# Mutating a minibinder against dehydrogenase/reductase SDR family member 4

Target sequence: MGSVKFLTDRVAVVTASTKGIGFAIAKRLGLDGASVVVSSRKKKNVDDALTALKNEGIECGGVVAHVGIDEDRKKLINYVMERYGKLDILVSNAAVNPTHGNLMEVTDSQWDKLLSVNVRSAFLLTQEAVPHLEKSGNGNIVFVSSVAGYSPIEGIGAYSIMKTALLGINKSLSQNLARKNIRVNAIAPDF

Starting binder sequence: GRRYRFPHLIVRVPLQLDGDEVTVTFRNVELDDDDEEVKVPVEVTNDDGNTYTSNAYVKAVDDRRAYVSVEVKDDDGEPDYEQFTARVRPAR

The two are predicted to dock like this:
Amino acid sequence: MGSVKFLTDRVAVVTASTKGIGFAIAKRLGLDGASVVVSSRKKKNVDDALTALKNEGIECGGVVAHVGIDEDRKKLINYVMERYGKLDILVSNAAVNPTHGNLMEVTDSQWDKLLSVNVRSAFLLTQEAVPHLEKSGNGNIVFVSSVAGYSPIEGIGAYSIMKTALLGINKSLSQNLARKNIRVNAIAPDF
Amino acid sequence: GRRYRFPHLIVRVPLQLDGDEVTVTFRNVELDDDDEEVKVPVEVTNDDGNTYTSNAYVKAVDDRRAYVSVEVKDDDGEPDYEQFTARVRPAR
């Protein structure tokens, strides 16, 4: 049958992964041999993504989930464990940007949404995943930040702050989880 | 300064939160090369085929590229801004 793929027998979950960068990551992981779980807030998008991945010969599953909701984070991790019995790779890609303009005009509501979705939910999903990633013996967490997290972009300053915070989460968790054999990294897509 | 334009440009824009996608249509947008961000009207078509008018913020990066930040609506009808780079041409 040819050579063993790099990620054979690995199980990955990618959030916000039915379109765009999240789907590209899920597809790349699957093409490299992983079983991949995709998620989105809309069933149609999940179903379409699964069809596309299956057409590439990729073992996959999907969950309708909103990362900002506690029950949905649990549902997502539980699905992975029920279907595949393990979790090796978590990719936190879900994000929101409700603002464009002067940073001093960001409202309390916009600020809370930015923090809740981009930062808090990524950390809390990590907390749900860690017991299973530890059992992997070679777990991996990837946070999808942005070039805006390294060099703030005018007009989307509040979003830039959140993407910078993900770099801080990456560094702290990398130290904390090293003894559990869980690697933690961030990537910074350009636009 | 020198002016640039988008021709009739149609861009598929994935939304970060829910993995959804919209189609954004630009019609004959013109830019100056003075590094000023301009607010331009766009049409947005969601996955259900419904079209609404919105705005994009556009700024030239160089003589061939512009940064775009487009206001779209998420599933809850709330504003969301998605960024991408688009190619531009000199206006003639």
């Amino acid at each position: 049958m040819g050579s063993v793929k790099f990620l054979t027998d690995r199980v990955a979950v990618v959030t916000a992964s039915t379109k765009g960068i999240g789907f590209a990551i899920a597809k790349r992981l699957g093409l490299d041999g992983a079983s991949v779980v995709v998620s989105s807030r809309k069933k149609k998008n999940v179903d379409d993504a699964l069809t596309a991945l299956k057409n590439e010969g990729i073992e996959c599953g999907g969950v309708v989930a909103h990362v900002g909701i506690d029950e949905d984070r649990k549902k997502l991790i539980n699905y992975v464990m029920e279907r595949y019995g393990k979790l090796d790779i978590l990719v936190s890609n879900a994000a929101v940007n409700p603002t464009h303009g002067n940073l001093m005009e960001v409202t309390d509501s916009q600020w809370d949404k930015l923090l809740s979705v981009n930062v808090r939910s990524a950390f809390l999903l990590t907390q749900e995943a860690v017991p299973h990633l530890e059992k992997s013996g070679n777990g991996n967490i990837v946070f999808v930040s942005s070039v805006a997290g390294y060099s703030p972009i005018e007009g989307i300053g509040a979003y830039s702050i959140m993407k910078t915070a993900l770099l801080g989460i990456n560094k702290s968790l990398s130290q904390n989880l090293a003894r559990k054999n869980i690697r933690v990294n961030a990537i910074a897509p350009d636009f | 300064g020198r002016r640039y334009r988008f021709p009739h440009l149609i861009v598929r824009v994935p939304l970060q939160l829910d993995g959804d996608e919209v189609t954004v249509t630009f019609r004959n947008v013109e830019l100056d090369d003075d590094d000023e961000e301009v607010k331009v009207p766009v049409e947005v078509t969601n996955d259900d085929g419904n079209t609404y008018t919105s705005n994009a913020y556009v700024k030239a990066v160089d003589d061939r590229r512009a940064y775009v930040s487009v206001e779209v609506k998420d599933d809850d009808g709330e504003p969301d801004y998605e960024q991408f780079t688009a190619r531009v041409r000199p206006a003639r």

The target is dehydrogenase/reductase SDR family member 4 from Rhabditida, possibly a single domain of it, and the binder has 92 residues. The site consists mostly of target loops. It includes the basic residues K19, R41 and K42, a stretch running from N93 to H100, and the nonpolar side chains of I156 and F191. The binder meets it with several strands and their connecting loops.

All structures here are computed, and the effects on binding are estimates that no experiment has tested. Each candidate is made from, and compared with, the working design, the best one so far. Mutations are always in the binder.

## 1. D80->L

D80->L, in strand 7, is predicted to stabilize the complex. The aspartate hydrogen-bonds to the backbone of target N97, whereas the leucine rests against target P98. A nonpolar side chain plausibly suits the proline ring better than a charged one. Elsewhere, binder L17 gains contact with target V117 but loses its backbone hydrogen bond to target A95. L80 enters the working design.

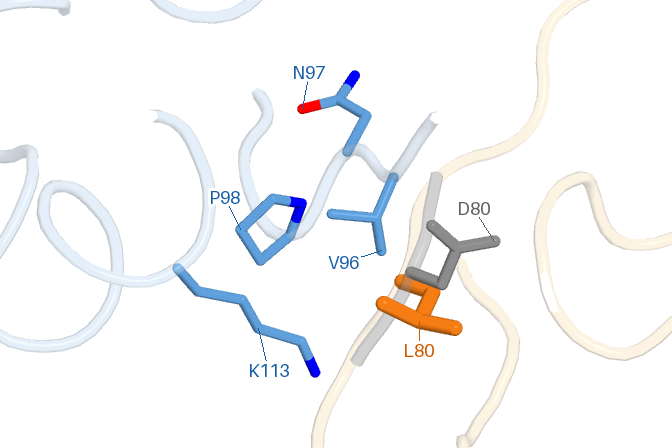
D80->L near target V96, N97, P98 and K113, with the old side chain gray, the new one orange and target residues blue. Here and below, any dashes link polar atoms that lie close in one sampled model; the text counts only contacts that most of the models share.

## 2. P79->G

P79->G leaves the ranking essentially unchanged. Both proline and glycine only graze target P98 from this strand 7 position, which suggests that the side chain contributes little to the interface. The working design keeps P79.

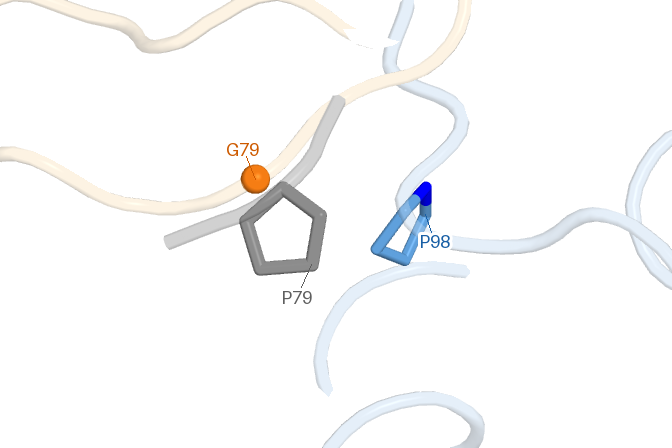
P79->G beside target P98.

## 3. Q83->K

The predicted effect of Q83->K is strongly negative. The glutamine, in strand 7, lies against target I156 and F191. Lysine keeps both neighbors and also reaches target Y159, so lost contact does not explain the drop. A likely cost is placing a positive charge among largely nonpolar side chains, where it would be poorly solvated. The mutation is dropped.

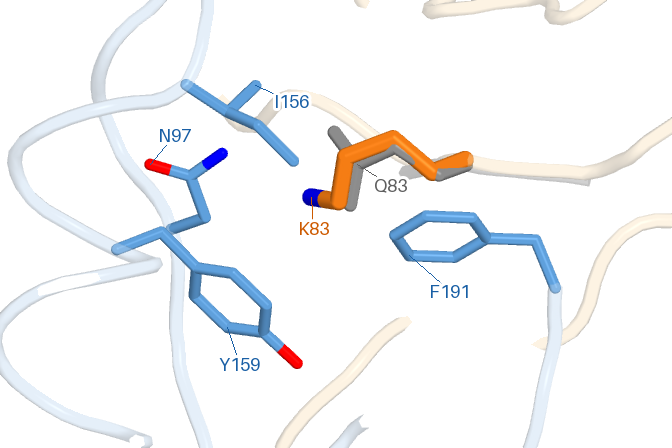
Q83->K among target N97, I156, Y159 and F191.

## 4. L17->V and D18->Q

The candidate with the loop mutations L17->V and D18->Q ranks lower. Valine gives up the leucine's contacts with target R41 and V117, instead touching target V96 and making a backbone hydrogen bond to target A95. Glutamine stays against target R41 but cannot keep the aspartate's salt bridge to it. Either the shorter reach or the lost charge pair could be responsible, and neither mutation is kept.

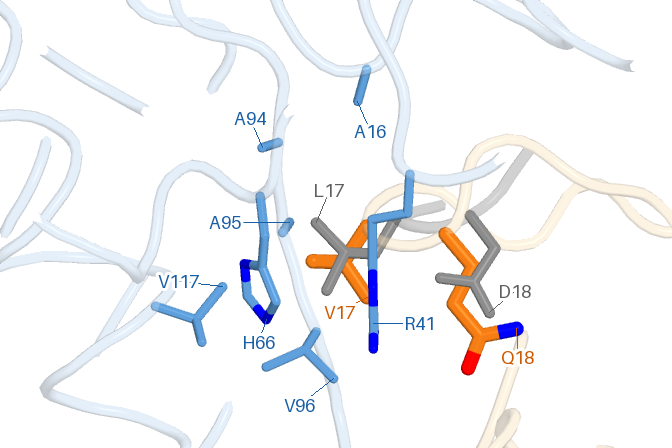
L17->V and D18->Q with target R41, H66, A95, V96 and V117.

## 5. D20->H and Y57->H

Together, D20->H and Y57->H are predicted to destabilize the complex. In strand 3, binder D20 forms a salt bridge with target K42 and a hydrogen bond with target N45, while histidine only brushes target K19 and N45. In strand 5, position 57 touches target H100 with either ring. The lost aspartate interactions are the likelier cause, although that mutation is not tested alone. The working design is unchanged.

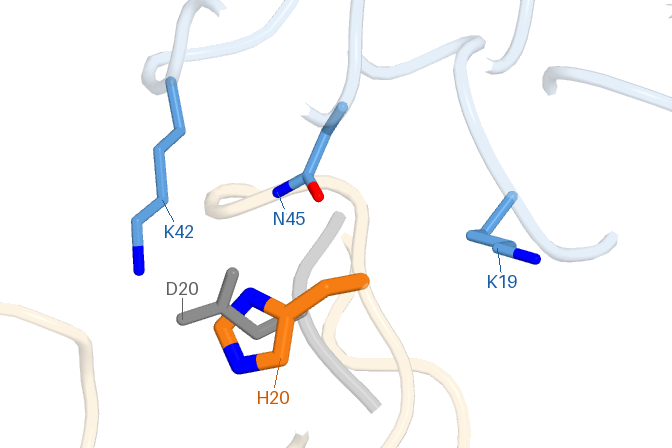
D20->H near target K19, K42 and N45.

## 6. Y67->D and Y81->L

With Y67->D and Y81->L, the candidate ranks far lower. In the working design, Y67 in strand 6 leans on target F191. Binder Y81, in strand 7, pairs its backbone with target N97 and lies along target P98, T99 and H100. The mutant cannot be placed on the target reliably, so its contacts are unknown. Losing both aromatic rings may remove important packing, but their shares cannot be separated. Both tyrosines stay.

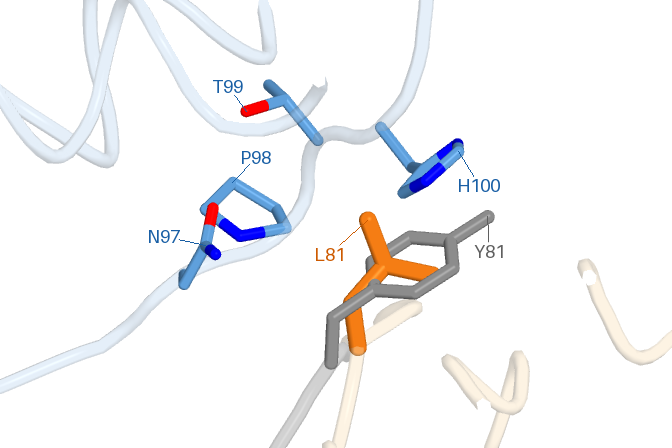
Y81->L alongside target N97, P98, T99 and H100.

## 7. L17->F and Q83->A

L17->F combined with Q83->A has a roughly neutral predicted effect. Phenylalanine retains the leucine's contacts with target R41 and V117 and extends to target H66 and V96. Alanine still touches target F191 but no longer reaches target I156. A gain in the loop may offset a loss in the strand, or both changes may matter little. Neither is carried forward.

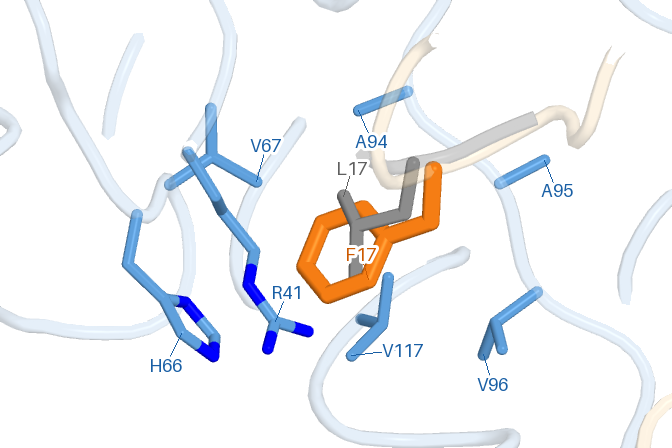
L17->F among target R41, H66, V96 and V117.

## 8. L17->S and Y57->N

The pair L17->S and Y57->N ranks about level with the working design. Serine loses contact with target V117, but it touches target V96 and its backbone hydrogen-bonds to target R41 and A95, which may compensate. Asparagine remains against target H100, as the tyrosine does, suggesting that binder position 57 does not strictly need a ring. The working design stays as it is.

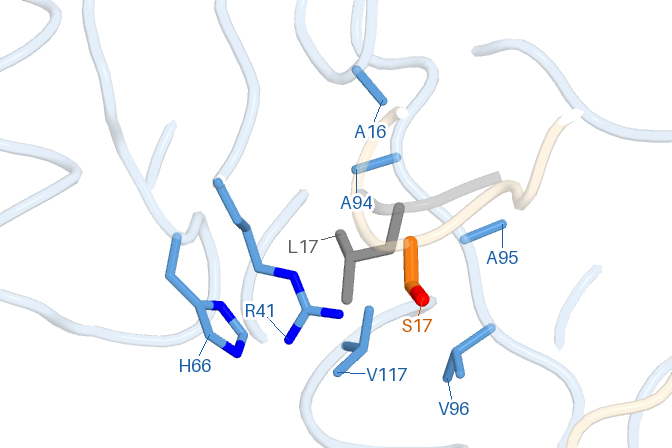
L17->S with target R41, A95, V96 and V117.

## 9. L17->Y and Q83->V

The predicted effect of L17->Y with Q83->V is positive. Tyrosine keeps target R41 and V117 as neighbors, adds target H66, V96 and K113, and hydrogen-bonds to that histidine. A ring with a polar tip seems well matched to this mix of polar and nonpolar groups. Valine preserves the contacts with target I156 and F191 using a wholly nonpolar side chain.

Salt bridges shift too: binder K59 gains one with target E154, and binder D18 switches from target R41 to K42. Neither mutation can be credited alone, and both join the working design.

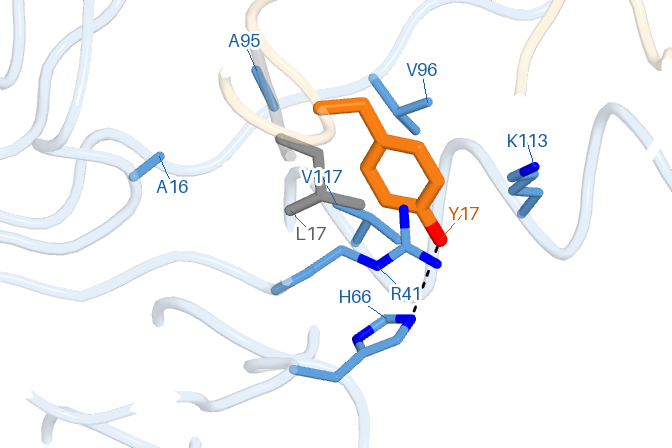
L17->Y among target R41, H66, V96, K113 and V117.

## 10. L80->I and Y81->Q

L80->I and Y81->Q are predicted to destabilize the complex greatly. Where leucine sits against target P98, isoleucine only skims target V96, N97 and P98. Glutamine maintains the backbone pairing with target N97 and the contacts with target T99 and H100, but it too loses hold of the proline. Binder Y17 also shifts away from target V96 and K113. Looser packing along strand 7 may explain the drop, and the candidate is set aside.

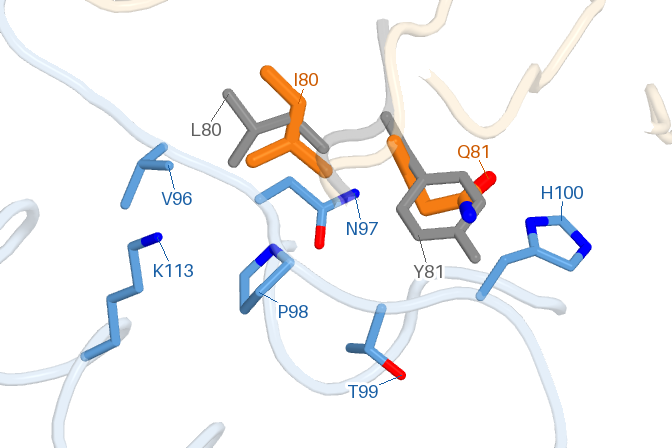
L80->I and Y81->Q along target V96, N97, P98, T99 and H100.

## 11. Y17->L and Y81->L

Combining Y17->L with Y81->L gives a much lower rank. Leucine at position 17 touches target R41, A94 and V117, without the tyrosine's hydrogen bond to target H66 or its reach to target V96 and K113. Leucine at position 81 keeps the backbone pairing but loses target P98. Binder E36 also comes close to the like-charged target E154. Any of these could contribute, and the working design retains both tyrosines.

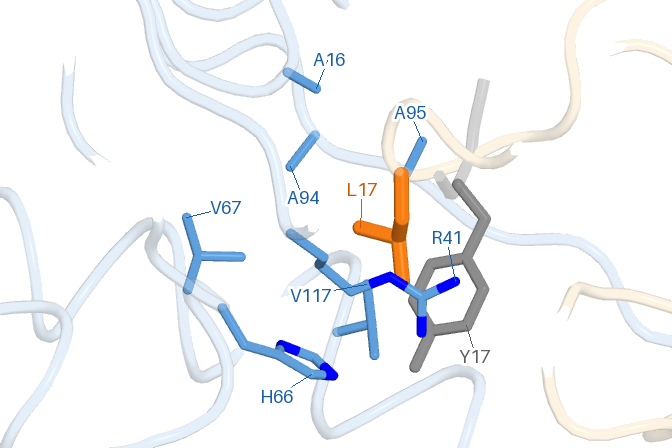
Y17->L near target R41, H66, A94 and V117.

## 12. L80->E

L80->E has a negative predicted effect. Glutamate contacts target V96 and N97 and hydrogen-bonds to the latter's backbone, as the original aspartate does, but it gives up target P98. Binder D18 also loses its salt bridge with target K42. Both acidic residues rank below leucine in single-mutation comparisons, suggesting that nonpolar contact with the proline is worth more here than the hydrogen bond. L80 stays.

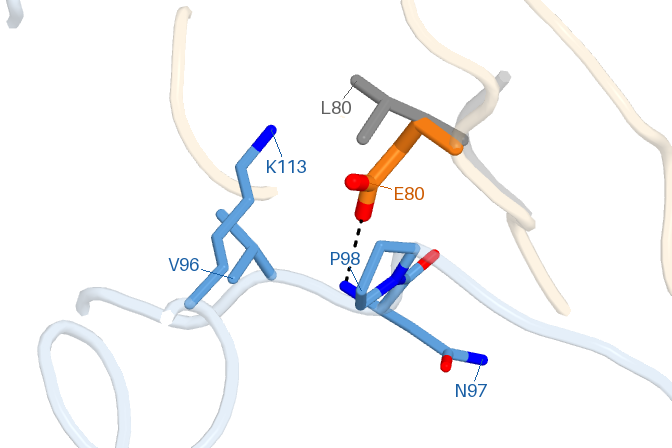
L80->E beside target V96, N97, P98 and K113.

## 13. D18->T and D75->F

The candidate carrying D18->T and D75->F ranks higher. Both aspartates sit in binder loops and form salt bridges with target K42, which the mutations remove. Threonine keeps only a backbone hydrogen bond to target N45. Phenylalanine lies against target R41 and K42, whose long, positively charged side chains can suit an aromatic face. Binder Q16 meanwhile trades its hydrogen bond with target Y159 for hydrogen bonding with target N93.

Binder D20 still pairs with target K42, so the other acids may be dispensable. The separate effects of the mutations are unknown, and both enter the working design.

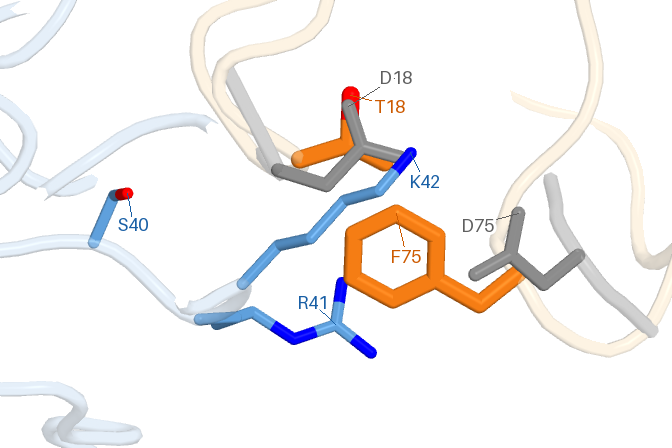
D18->T and D75->F with target S40, R41 and K42.

## 14. T53->E

T53->E makes no appreciable difference to the ranking. Neither residue has a steady contact with the target from this strand 5 position, so the added charge probably has little to act on. The working design keeps T53.

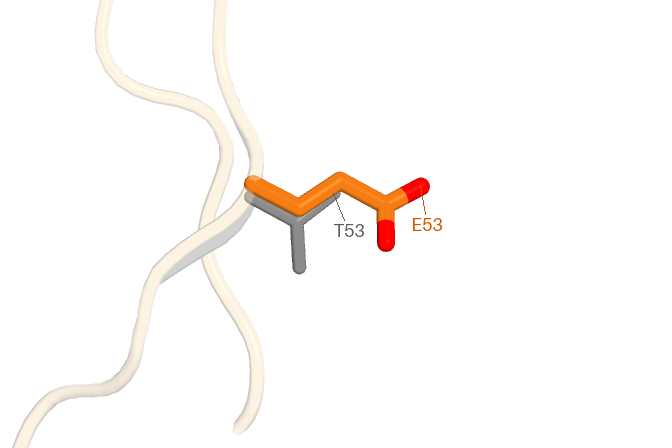
T53->E, with no target residue close enough to be drawn.

## 15. Q16->D and Y17->D

For Q16->D with Y17->D, the predicted effect is negative. Aspartate at position 16 loses the glutamine's hydrogen bonding to target N93 and hardly reaches target A16 and A95. Aspartate at position 17 forms a salt bridge with target R41 but leaves target H66, V96, K113 and V117, while binder D74 loses its own bridge to that arginine. The new charge pair apparently cannot repay these losses, and neither mutation is kept.

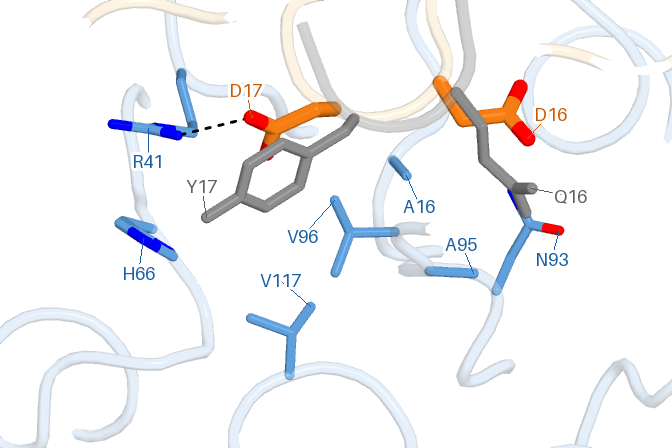
Q16->D and Y17->D near target R41, H66, N93, A95 and V117.

## 16. S69->G

S69->G is predicted to destabilize the complex. The serine, in strand 6, touches and hydrogen-bonds to target H100, whereas glycine makes no lasting contact. Binder Y81 picks up a hydrogen bond to the same histidine, apparently without making up the loss. Glycine may also loosen the strand, where binder Y67 loses contact with target I153. S69 stays.

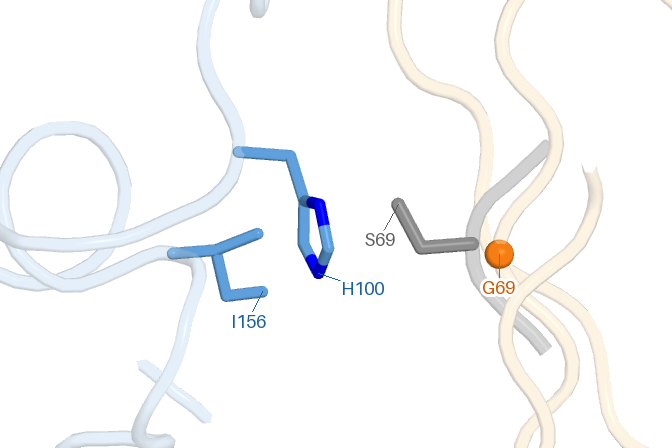
S69->G near target H100 and I156.

## The final design

The best design is candidate 13, which carries L17->Y, D18->T, D75->F, D80->L and Q83->V. It ranks far higher than the starting binder, and its interface is predicted with confidence.

Final binder sequence: GRRYRFPHLIVRVPLQYTGDEVTVTFRNVELDDDDEEVKVPVEVTNDDGNTYTSNAYVKAVDDRRAYVSVEVKDFDGEPLYEVFTARVRPAR

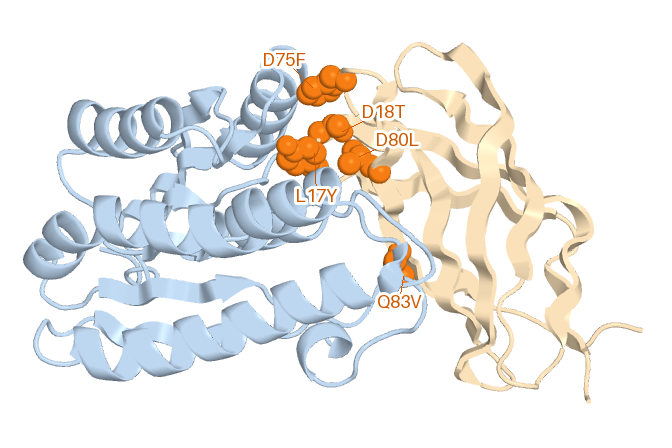
The whole final complex, with the target pale blue, the binder pale orange and the side chains that differ from the start as orange spheres.

## What this target wants from a binder

Along target N97 to H100, the predictions favor backbone pairing backed by close side-chain contact: leucine at binder position 80, tyrosine at 81 and a hydrogen-bonding serine at 69. Single mutations support the choices at 80 and 69. Every candidate replacing Y81 ranks far lower, though each also carries another mutation.

The predictions also favor tyrosine at binder position 17, reaching target H66 and V117, together with nonpolar valine at 83 beside target F191. Around target R41 and K42 they favor a mixed surface, with aromatic F75 and neutral T18 introduced together and the binder's acidic D20 and D74 retained.

They argue most directly against lysine at binder position 83, an acid at 80 and glycine at 69. Paired mutations also caution against replacing binder D20 or Y67, or making positions 16 and 17 both acidic. Despite the site's basic residues, the modeled complexes favor a few well-placed salt bridges combined with aromatic and nonpolar packing.